# Binder substitutions against Protein GrpE from *Corynebacterium*

The target is Protein GrpE from *Corynebacterium*; the sequence used may be one domain of it.

Target sequence: MTMPDNPGDPEHTDPEATSAESAEAAADRAMQSDDLDPTLEADVDAALADSAEPSIDAQLAERTEDLQRVTAEYANYRRRTERERAQGVEVAKSQVVVQLLPILDDLELAEQHGDLEGPLKSTRDKLLAVMDGLKVKAFGEEGEAFDAERHEAVQDLSEGEEKVLGTVLRRGYLMGDRLLRTAMVIIADPS

Starting minibinder: SSNFGGFSPEELEELQRQVREMIRIAKELRRATRMLLRNPELKKKYMKRINAYIAFLEDFLFA

Modelled complex:
């Protein structure tokens, strides 16, 4: 059986460390001779290097590495393309939800005035169920700690350092981690 | 090519199904608002917003 060719081919002073060892030192001395009969010895080394043809096993290994590389490149491209598509679907869903929010505000006002009952209330509840399935969550309740990233204060009535939501003029909404709208609030002292 | 960047028809169909369901519910809300909301200024305001939303959803479907 042949030994592994690399690195055990000492043609270019590839040495000694990885091959059948008994002839290794002798080959090294011969290869490092600076005699100017190099035509025979140096020409043989150069010709073997220049004309070396990879074994069938080396060609198979190279084709296998090429296939693996192309496969990895395709997987990376596919993952990037799939993320871009998923972002587009999420943007489309957010547009559908954002345009509904003023209607939800109107229905909340109607409920506060006692005008939300019967089929009007049941239809509002159907809308809320769809929003829940889309992972839409309302926020901005009285007593929550004020958070400038989620709440927009139109007035600050607090006198102390701790700030909470007082009157909530408009609810905020998230869809998953996406902020759809800030809550509009009046800041107050904790009660 | 078909090996790269194609839409999933299933995802598009599901989004369209969801939008059609929203249209159906919004039309139900419009009918309930017209029949049951007694304050005429609020009714006019809500009807305008609901009609605009239905139109938005229908354009979203490219119908």
């Amino acid at each position: 059986m042949t030994m592994p060719d690399n690195p055990g081919d000492p043609e270019h002073t590839d040495p000694e460390a990885t091959s059948a060892e008994s002839a290794e030192a002798a080959a090294d001395r011969a290869m490092q001779s600076d005699d100017l009969d190099p035509t025979l010895e140096a020409d043989v080394d150069a010709a073997l290097a220049d004309s070396a043809e990879p074994s069938i096993d080396a060609q198979l290994a190279e084709r296998t590495e090429d296939l693996q590389r192309v496969t990895a490149e395709y997987a990376n491209y596919r993952r990037r393309t799939e993320r871009e598509r998923a972002q587009g679907v999420e943007v489309a869903k957010s547009q559908v939800v954002v345009q509904l929010l003023p209607i939800l505000d109107d229905l909340e006002l109607a409920e506060q005035h006692g005008d939300l009952e019967g089929p009007l209330k049941s239809t509002r509840d159907k809308l809320l169920a769809v929003m829940d399935g889309l992972k839409v969550k309302a926020f901005g309740e009285e007593g929550e700690a004020f958070d400038a990233e989620r709440h927009e204060a139109v007035q600050d009535l607090s006198e102390g350092e701790e700030k909470v939501l007082g009157t909530v003029l408009r609810r905020g909404y998230l869809m998953g981690d996406r902020l759809l709208r800030t809550a509009m609030v009046i800041i107050a002292d904790p009660s | 090519s078909s090996n790269f960047g194609g839409f999933s028809p299933e995802e598009l169909e599901e989004l369209q199904r969801q939008v059609r369901e929203m249209i159906r519910i919004a039309k139900e809300l419009r009918r309930a608002t017209r029949m049951l909301l007694r304050n005429p200024e609020l009714k006019k305001k809500y009807m305008k917003r609901i009609n605009a939303y239905i139109a938005f959803l229908e354009d979203f479907l490219f119908a």

The structures and the changes in binding described here are all a computational model's predictions; none of them was observed in an experiment.

## I25T/L29W/A32K/F60M

This variant changed three residues in the binder's first helix (I25T, L29W, A32K) and one in its second (F60M), and it came out far behind the starting design in the prediction. In the starting design, I25 lay against the target's K126 and L127, L29 against L107 and T123, A32 against P119 and L120, and F60 against A92 and V96. The variant was modelled in a different place on the target. There T25 hydrogen-bonded to the target's R63, W29 sat among Q59, L60 and R63, K32 only grazed E53, and M60 met V70, T71 and Y74. One likely factor is that the smaller, more polar threonine and the charged lysine suited the original nonpolar surroundings poorly, but four substitutions arrived together and none can be singled out. The starting design stayed the baseline.

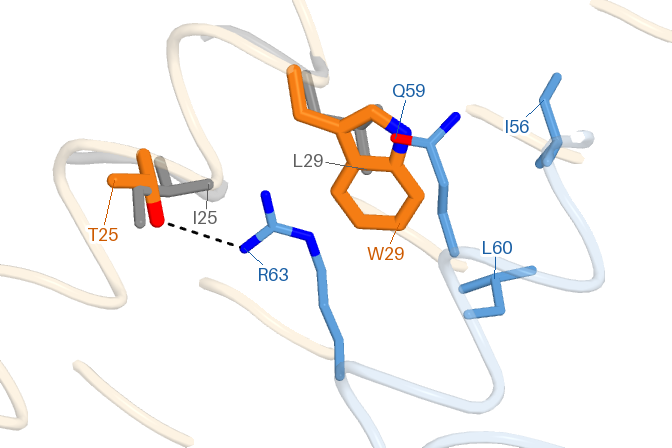
I25T and L29W in the variant's pose, with the starting binder laid onto it (old side chains gray, new ones orange), near the target's I56, Q59, L60 and R63 (blue). These views use one predicted model apiece and draw its polar contacts as dashes; the discussion ignores those that don't recur across predictions.

## E11M/L42F

The next variant paired E11M in helix 1 with L42F near the start of helix 2, and the modelled interface deteriorated. E11 had formed a salt bridge with the target's R85; M11 made only slight contact with V89 and E90. Position 42 had no steady contact with the target before or after. Elsewhere, the binder's E28 lost its hydrogen bond to and contact with the target's T123, and K45 lost its salt bridge with D106. Methionine carries no charge, so it could not replace the E11 salt bridge, which probably explains part of the decline. The baseline did not change.

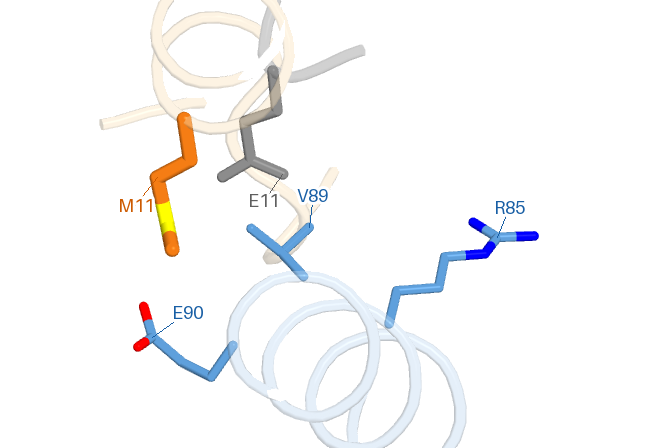
E11M beside the target's R85, V89 and E90.

## F4K/M22W

Here F4K altered the binder's N-terminal loop and M22W the middle of helix 1; the prediction placed the pair far behind the baseline. F4 had made no steady contact with the target, whereas M22 sat among four nonpolar target residues: L100, L127, V130 and M131. The model found no placement for the variant that could be trusted, so its new contacts cannot be read. Tryptophan is much bulkier than methionine and may not have fitted that site, though F4K was changed at the same time. The starting design was kept.

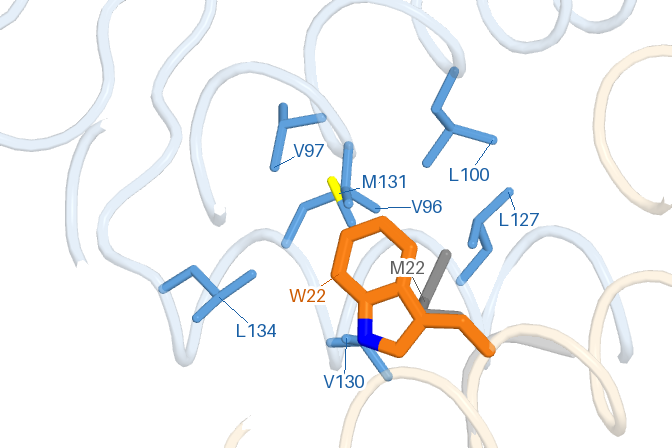
M22W and the surrounding target residues V96, V97, L100, L127, V130, M131 and L134.

## F7R/L29H/A32K/Y53R

Four substitutions came together in this variant: F7R in the N-terminal loop, L29H and A32K in helix 1, and Y53R in helix 2. It fell far behind in the prediction, again without a dependable pose. In the baseline, F7 lay against the target's R85, L29 against L107 and T123, and A32 against P119 and L120. Y53 touched Q99, L100 and I103 and hydrogen-bonded to the backbone of V96. The variant brought three positively charged residues into these mostly nonpolar contacts, one of them opposite the target's own R85. That is a plausible reason for the large loss, but it cannot be divided among the four. The baseline stood.

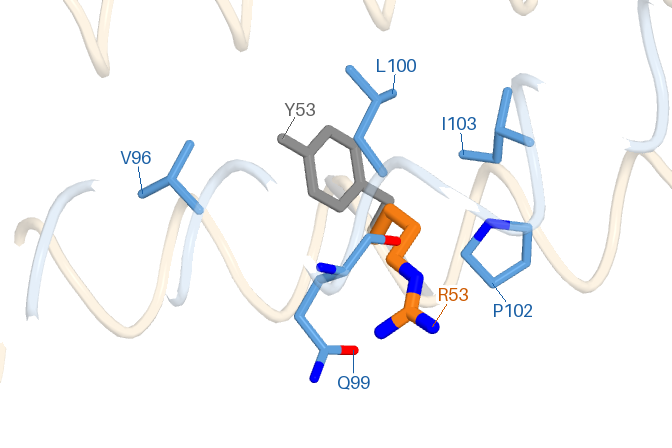
Y53R, laid onto the earlier design's pose, near the target's V96, Q99, L100, P102 and I103.

## E28V/Y53F

This variant combined E28V in helix 1 with Y53F in helix 2, and it too ended up far behind the baseline in the prediction. E28 had bridged two target residues, with a hydrogen bond to T123 and a salt bridge to K126. V28 kept only the contact with T123. F53 still covered the target's Q99, L100 and I103 but lost the hydrogen bond to the V96 backbone. Nearby, the binder's M22 exchanged L127 for V96, and A32 lost P119. Both new side chains lack the polar groups that had made these bonds, which probably contributed; how much each one cost is unknown. Neither was carried forward.

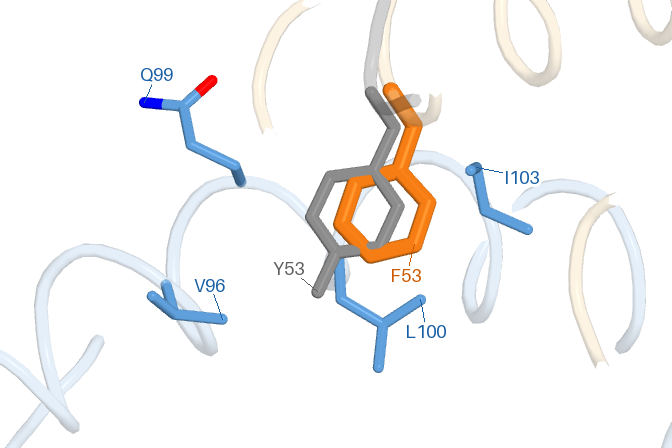
Y53F against the target's V96, Q99, L100 and I103.

## E10S/F56Y

With E10S in helix 1 and F56Y in helix 2, the variant was predicted to bind about as well as the baseline. Residue 10 made no steady contact with the target in either form. F56 had rested on the target's Q95, V96 and Q99, and Y56 kept the last two. M22 again moved from L127 to V96. Tyrosine retains phenylalanine's aromatic ring, which probably explains why so little changed. With no gain to carry forward, the starting design remained the baseline.

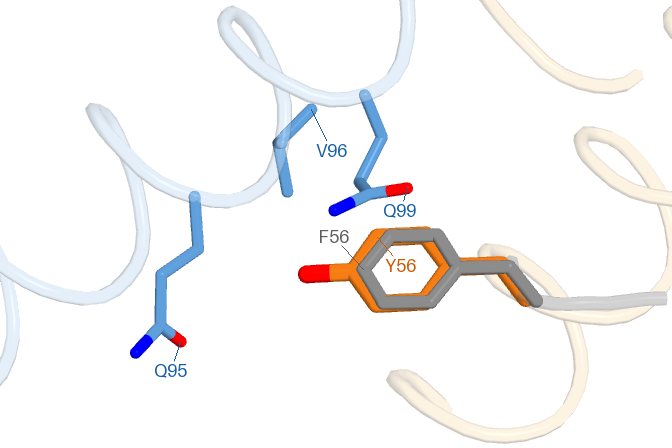
F56Y beside the target's Q95, V96 and Q99.

## N3H/F56L

N3H in the N-terminal loop and F56L in helix 2 made up this variant, which came out far behind in the prediction. N3 had no steady contact with the target to lose, while F56 covered Q95, V96 and Q99. The model gave no reliable pose, so what L56 might have touched is unknown. Leucine is nonpolar but smaller than phenylalanine and has no ring. The loss of aromatic surface is therefore a reasonable suspect, although N3H cannot be excluded. The baseline was unchanged.

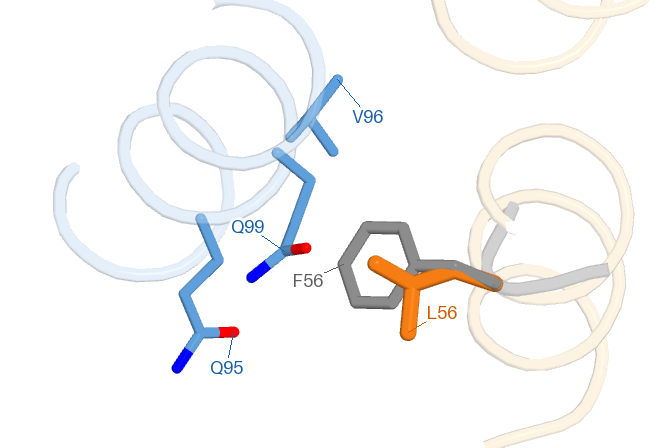
F56L, laid onto the earlier design's pose, near the target's Q95, V96 and Q99.

## R49A/Y53Q/F56M/L57M

All four substitutions in this variant, R49A, Y53Q, F56M and L57M, fell on helix 2, and the modelled interface deteriorated greatly. R49 had lain against the target's P102 and D106 and formed a salt bridge with D106. Y53 and F56 covered the stretch from Q95 to I103, and L57 touched V96. No trustworthy pose emerged. The variant removed a charge and two aromatic rings from one face of the binder, which may well have been too much at once, but the separate costs are hidden. The starting design was retained.

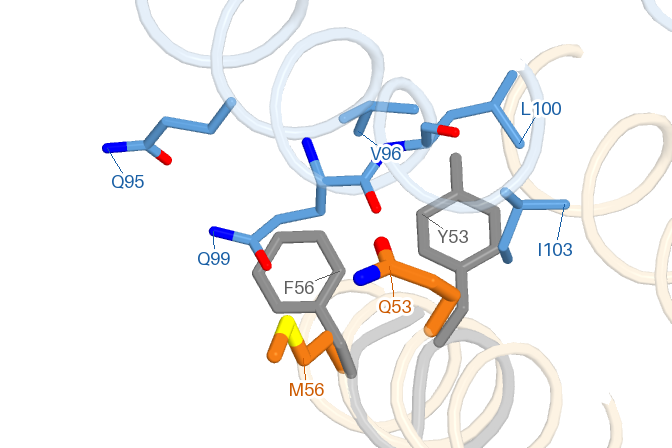
Y53Q and F56M, laid onto the earlier design's pose, near the target's Q95, V96, Q99, L100 and I103.

## I25T/L42N/R49K/F56I

This variant brought together I25T in helix 1 and L42N, R49K and F56I in helix 2. The prediction put it far behind the baseline, once more with no dependable pose. I25 had touched the target's K126 and L127, R49 had paired with D106, and F56 had covered Q95, V96 and Q99; L42 had no steady contact. R49K preserved the positive charge, so loss of charge at that position cannot be the explanation. The loss of nonpolar surface at I25 and of the ring at F56 are likelier contributors, though unproven. The baseline stayed in place.

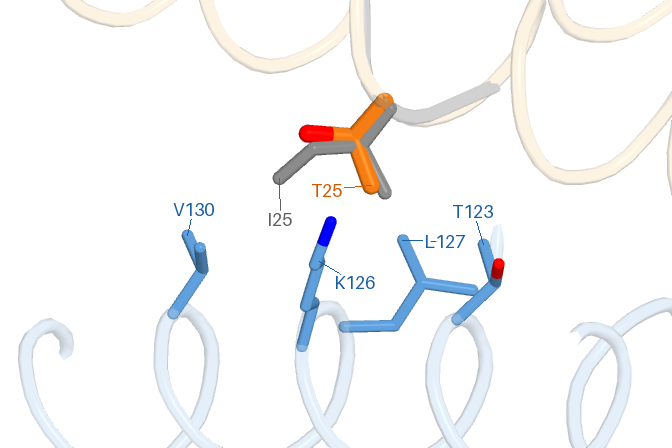
I25T, laid onto the earlier design's pose, near the target's T123, K126, L127 and V130.

## E28Q/R49I

E28Q in helix 1 and R49I in helix 2 formed the next variant, and it was predicted to be far worse than the baseline. Each of the original residues had made a salt bridge: E28 with the target's K126, and R49 with its D106. Neither glutamine nor isoleucine carries a charge, so neither bridge could survive, a likely part of the large loss. The model offered no confident placement, so the contacts say nothing more. The starting design was carried on.

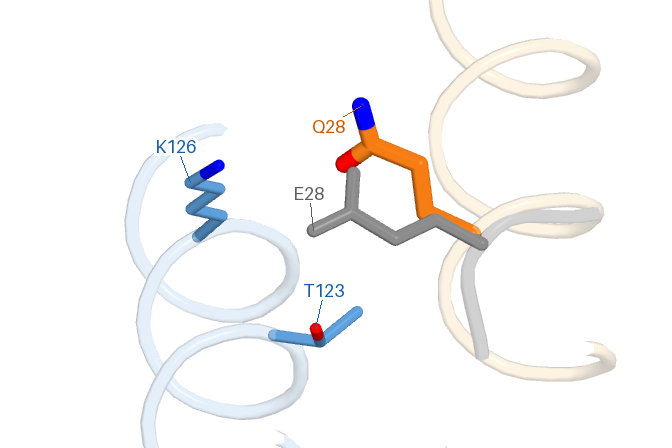
E28Q and the target's T123 and K126.

## E11Q/Q18N/E28Y/Y53N

Helix 1 took three substitutions here, E11Q, Q18N and E28Y, and helix 2 took Y53N. The variant came out far behind in the prediction, with no reliable pose. In the baseline, E11 and E28 formed salt bridges with the target's R85 and K126, Q18 made slight contact with K93 and L134, and Y53 covered Q99, L100 and I103. The variant lost two negative charges that faced positive target residues, and an aromatic ring as well. Any of these could have mattered, and the result does not separate them. The baseline was unaltered.

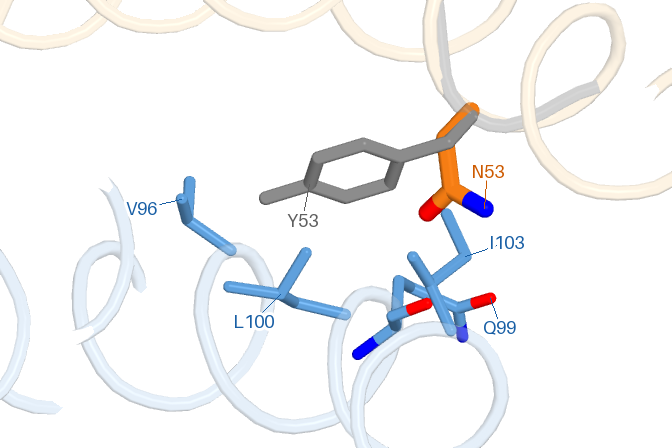
Y53N, laid onto the earlier design's pose, near the target's V96, Q99, L100 and I103.

## L36Q/R49H

This variant joined L36Q, at the end of helix 1, to R49H in helix 2, and it came out ahead of the baseline in the prediction. L36 had touched only the target's P119. Q36 lay against both P119 and L120 and hydrogen-bonded to the backbone of E117 and L120. H49 kept its contact with the target's P102 and exchanged the salt bridge with D106 for a hydrogen bond. The binder's Y46 also gained contact with A110. Glutamine's polar side chain can hydrogen-bond where leucine's cannot, which probably helped, though R49H may share the credit. Both substitutions were carried forward into a new baseline.

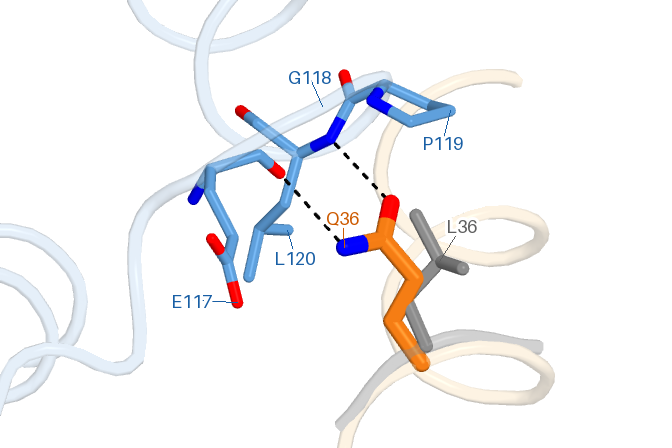
L36Q beside the target's E117, G118, P119 and L120.

## Q36E/L37K/I50W/F56H

Built on that new baseline, this variant changed Q36E at the end of helix 1, L37K in the loop between the helices, and I50W and F56H in helix 2. It fell far behind in the prediction. E36 still touched the target's P119 and L120 but lost both backbone hydrogen bonds. K37 lost the contact with D115, and H56 kept only Q99. W50 did add T123 and L127 to the existing contact with I103. The binder shifted, however, and M22 lost L100, L127 and M131, while L15, I25 and L29 each picked up one contact. Histidine is smaller and more polar than phenylalanine, which may have weakened the hold at position 56, but the four effects cannot be separated. The baseline kept Q36, L37, I50 and F56.

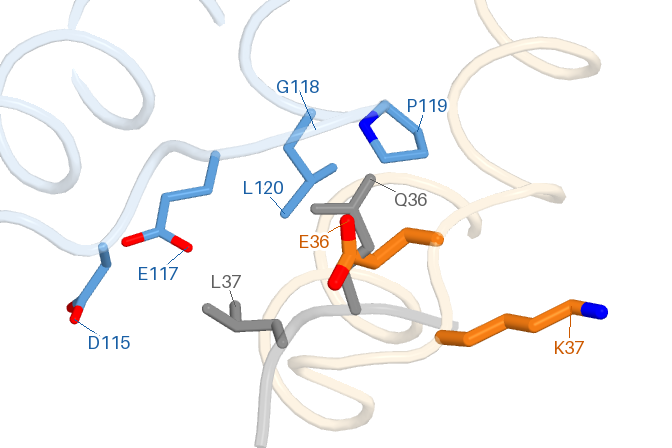
Q36E and L37K near the target's D115, E117, G118, P119 and L120.

## S2P/Q18F/L42Y/Y53F

The substitutions in this variant were S2P in the N-terminal loop, Q18F in helix 1, and L42Y and Y53F in helix 2, and the modelled interface improved. F18 turned a slight contact into a firm one with the target's K93, V96 and L134. Y42 both touched and hydrogen-bonded to H113. F53 gave up the hydrogen bond to the V96 backbone but still covered V96, Q99, L100 and I103. P2 only brushed Q95. The binder's E14 gained a salt bridge with K93, and L15 reached V89 and A92, while M22 lost L100, L127 and V130. Phenylalanine's larger nonpolar surface at position 18 is a reasonable partial explanation. All four substitutions joined the baseline, with no way to rank them.

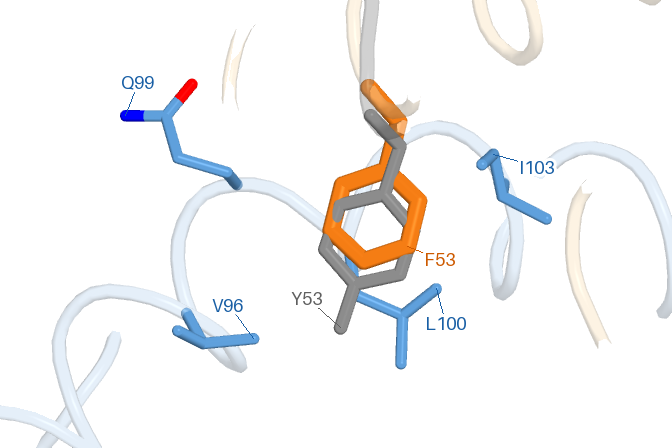
Y53F against the target's V96, Q99, L100 and I103.

## E11I/F18H

Both substitutions in this variant, E11I and F18H, sat in helix 1, and the prediction placed it behind the updated baseline. By this stage E11 lay against the target's R85 and V89 without a salt bridge, and I11 made only slight contact with the same two residues. H18 lost all steady contact with K93, V96 and L134. The E14 salt bridge with K93 went too, as did L15's contacts with V89 and A92, although M22 regained L127 and V130. Histidine offers less nonpolar surface than phenylalanine, a probable cause of the lost contact at 18, but E11I may also have contributed. E11 and F18 were kept.

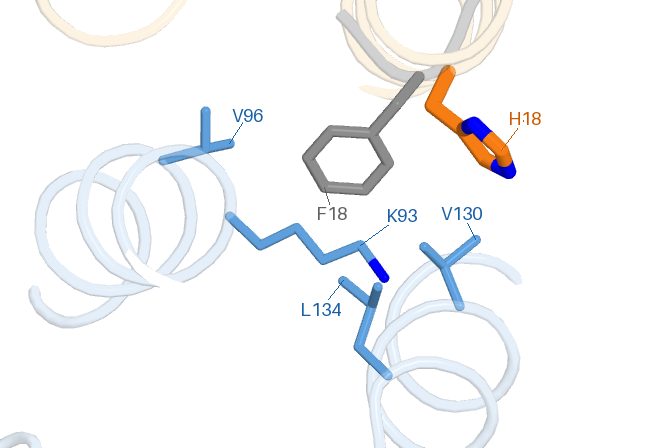
F18H near the target's K93, V96, V130 and L134.

## F7L/T33V/L37I/F53Y

This variant comprised F7L in the N-terminal loop, T33V in helix 1, L37I in the interhelical loop and F53Y in helix 2, and its predicted binding was essentially level with the baseline. L7 kept the target's V89 but lost G88, V33 grazed L120 just as T33 had, and I37 held D115 and added L120. Y53 regained the hydrogen bond to the V96 backbone and still covered Q99, L100 and I103, while the binder's Y46 lost its own hydrogen bond to the backbone of D106. The swaps at 7, 33 and 37 left a nonpolar side chain at each position, and position 53 kept its ring, which fits the small net effect. The baseline was not replaced.

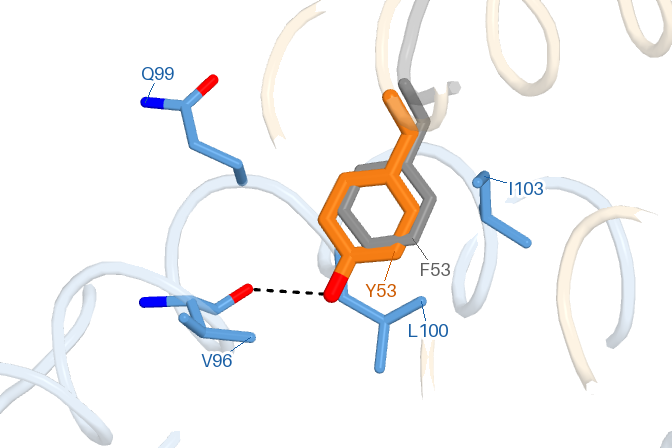
F53Y against the target's V96, Q99, L100 and I103.

## E11K/E21R

The pair E11K and E21R reversed two charges in helix 1, and the prediction showed no meaningful difference from the baseline. K11 kept contact with the target's V89 but not with R85, R21 made the same slight contact with V130 as E21 had, and L15 lost V89. Lysine and R85 are both positive, which may explain why that contact disappeared. E11 had no salt bridge left to lose here, in keeping with the small effect. Neither substitution was adopted.

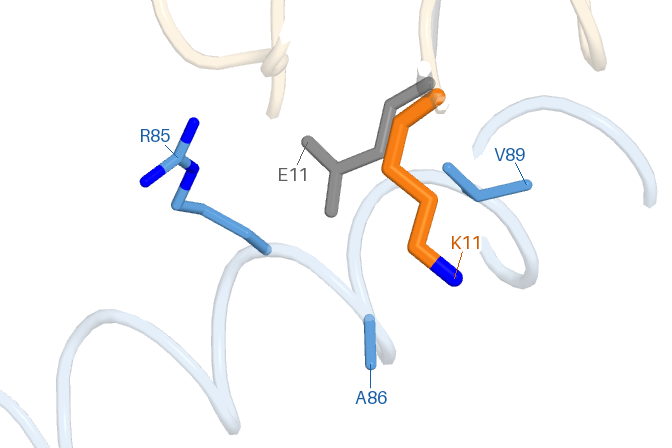
E11K near the target's R85, A86 and V89.

## The best design overall

The best design was the baseline that carried S2P, Q18F, L36Q, L42Y, R49H and Y53F. It was predicted to be far better than the starting design, and its modelled interface was a confident one.

Final design: SPNFGGFSPEELEELQRFVREMIRIAKELRRATRMQLRNPEYKKKYMKHINAFIAFLEDFLFA

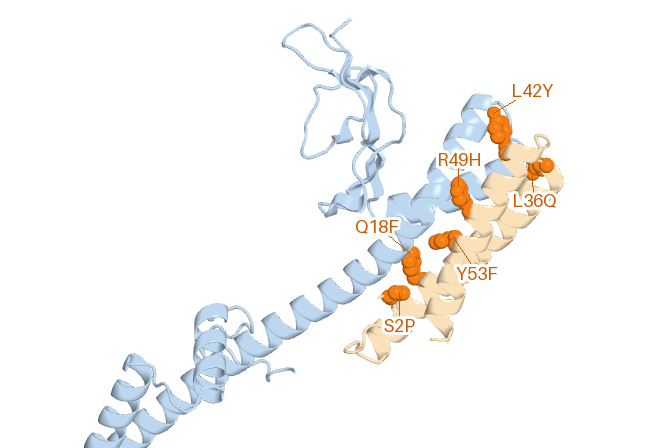
The whole final complex, with the target in pale blue, the binder in pale orange and the side chains that differ from the start as orange spheres.

## What this target wants from a binder

The predictions favor a nonpolar, aromatic-rich face on helix 2, set against the target's stretch from V96 to I103. Position 53 worked as either F or Y, while R, Q and N appeared only in variants that fell far behind. Position 56 tolerated Y in place of F, but L, M, I and H all appeared in large losses. Because those losses came in combinations, the case for a phenylalanine or tyrosine ring is consistent rather than proven.

On helix 1, F18 is favored against the target's K93, V96 and L134. Nonpolar residues also suit positions 25 and 29, and the small A32 suits the site by P119 and L120. T at 25, W or H at 29 and K at 32 occurred only in heavily losing groups. M22 changed partners often, and its one replacement, W, also came with a large loss.

Polar groups appear to help where they meet a definite partner. E28 faces K126, and V, Q and Y there all accompanied large losses. Q36 reaches the backbone of E117 and L120, Y42 reaches H113, and H49 reaches D106. E14 and K45 add salt bridges with K93 and D106. Position 11 looks less strict: K was tolerated in the later baseline, whereas M, Q and I all came with losses.

The combinations to avoid are those that put charge into the nonpolar contacts, shrink or remove the rings at 53 and 56, or strip the charge from E28.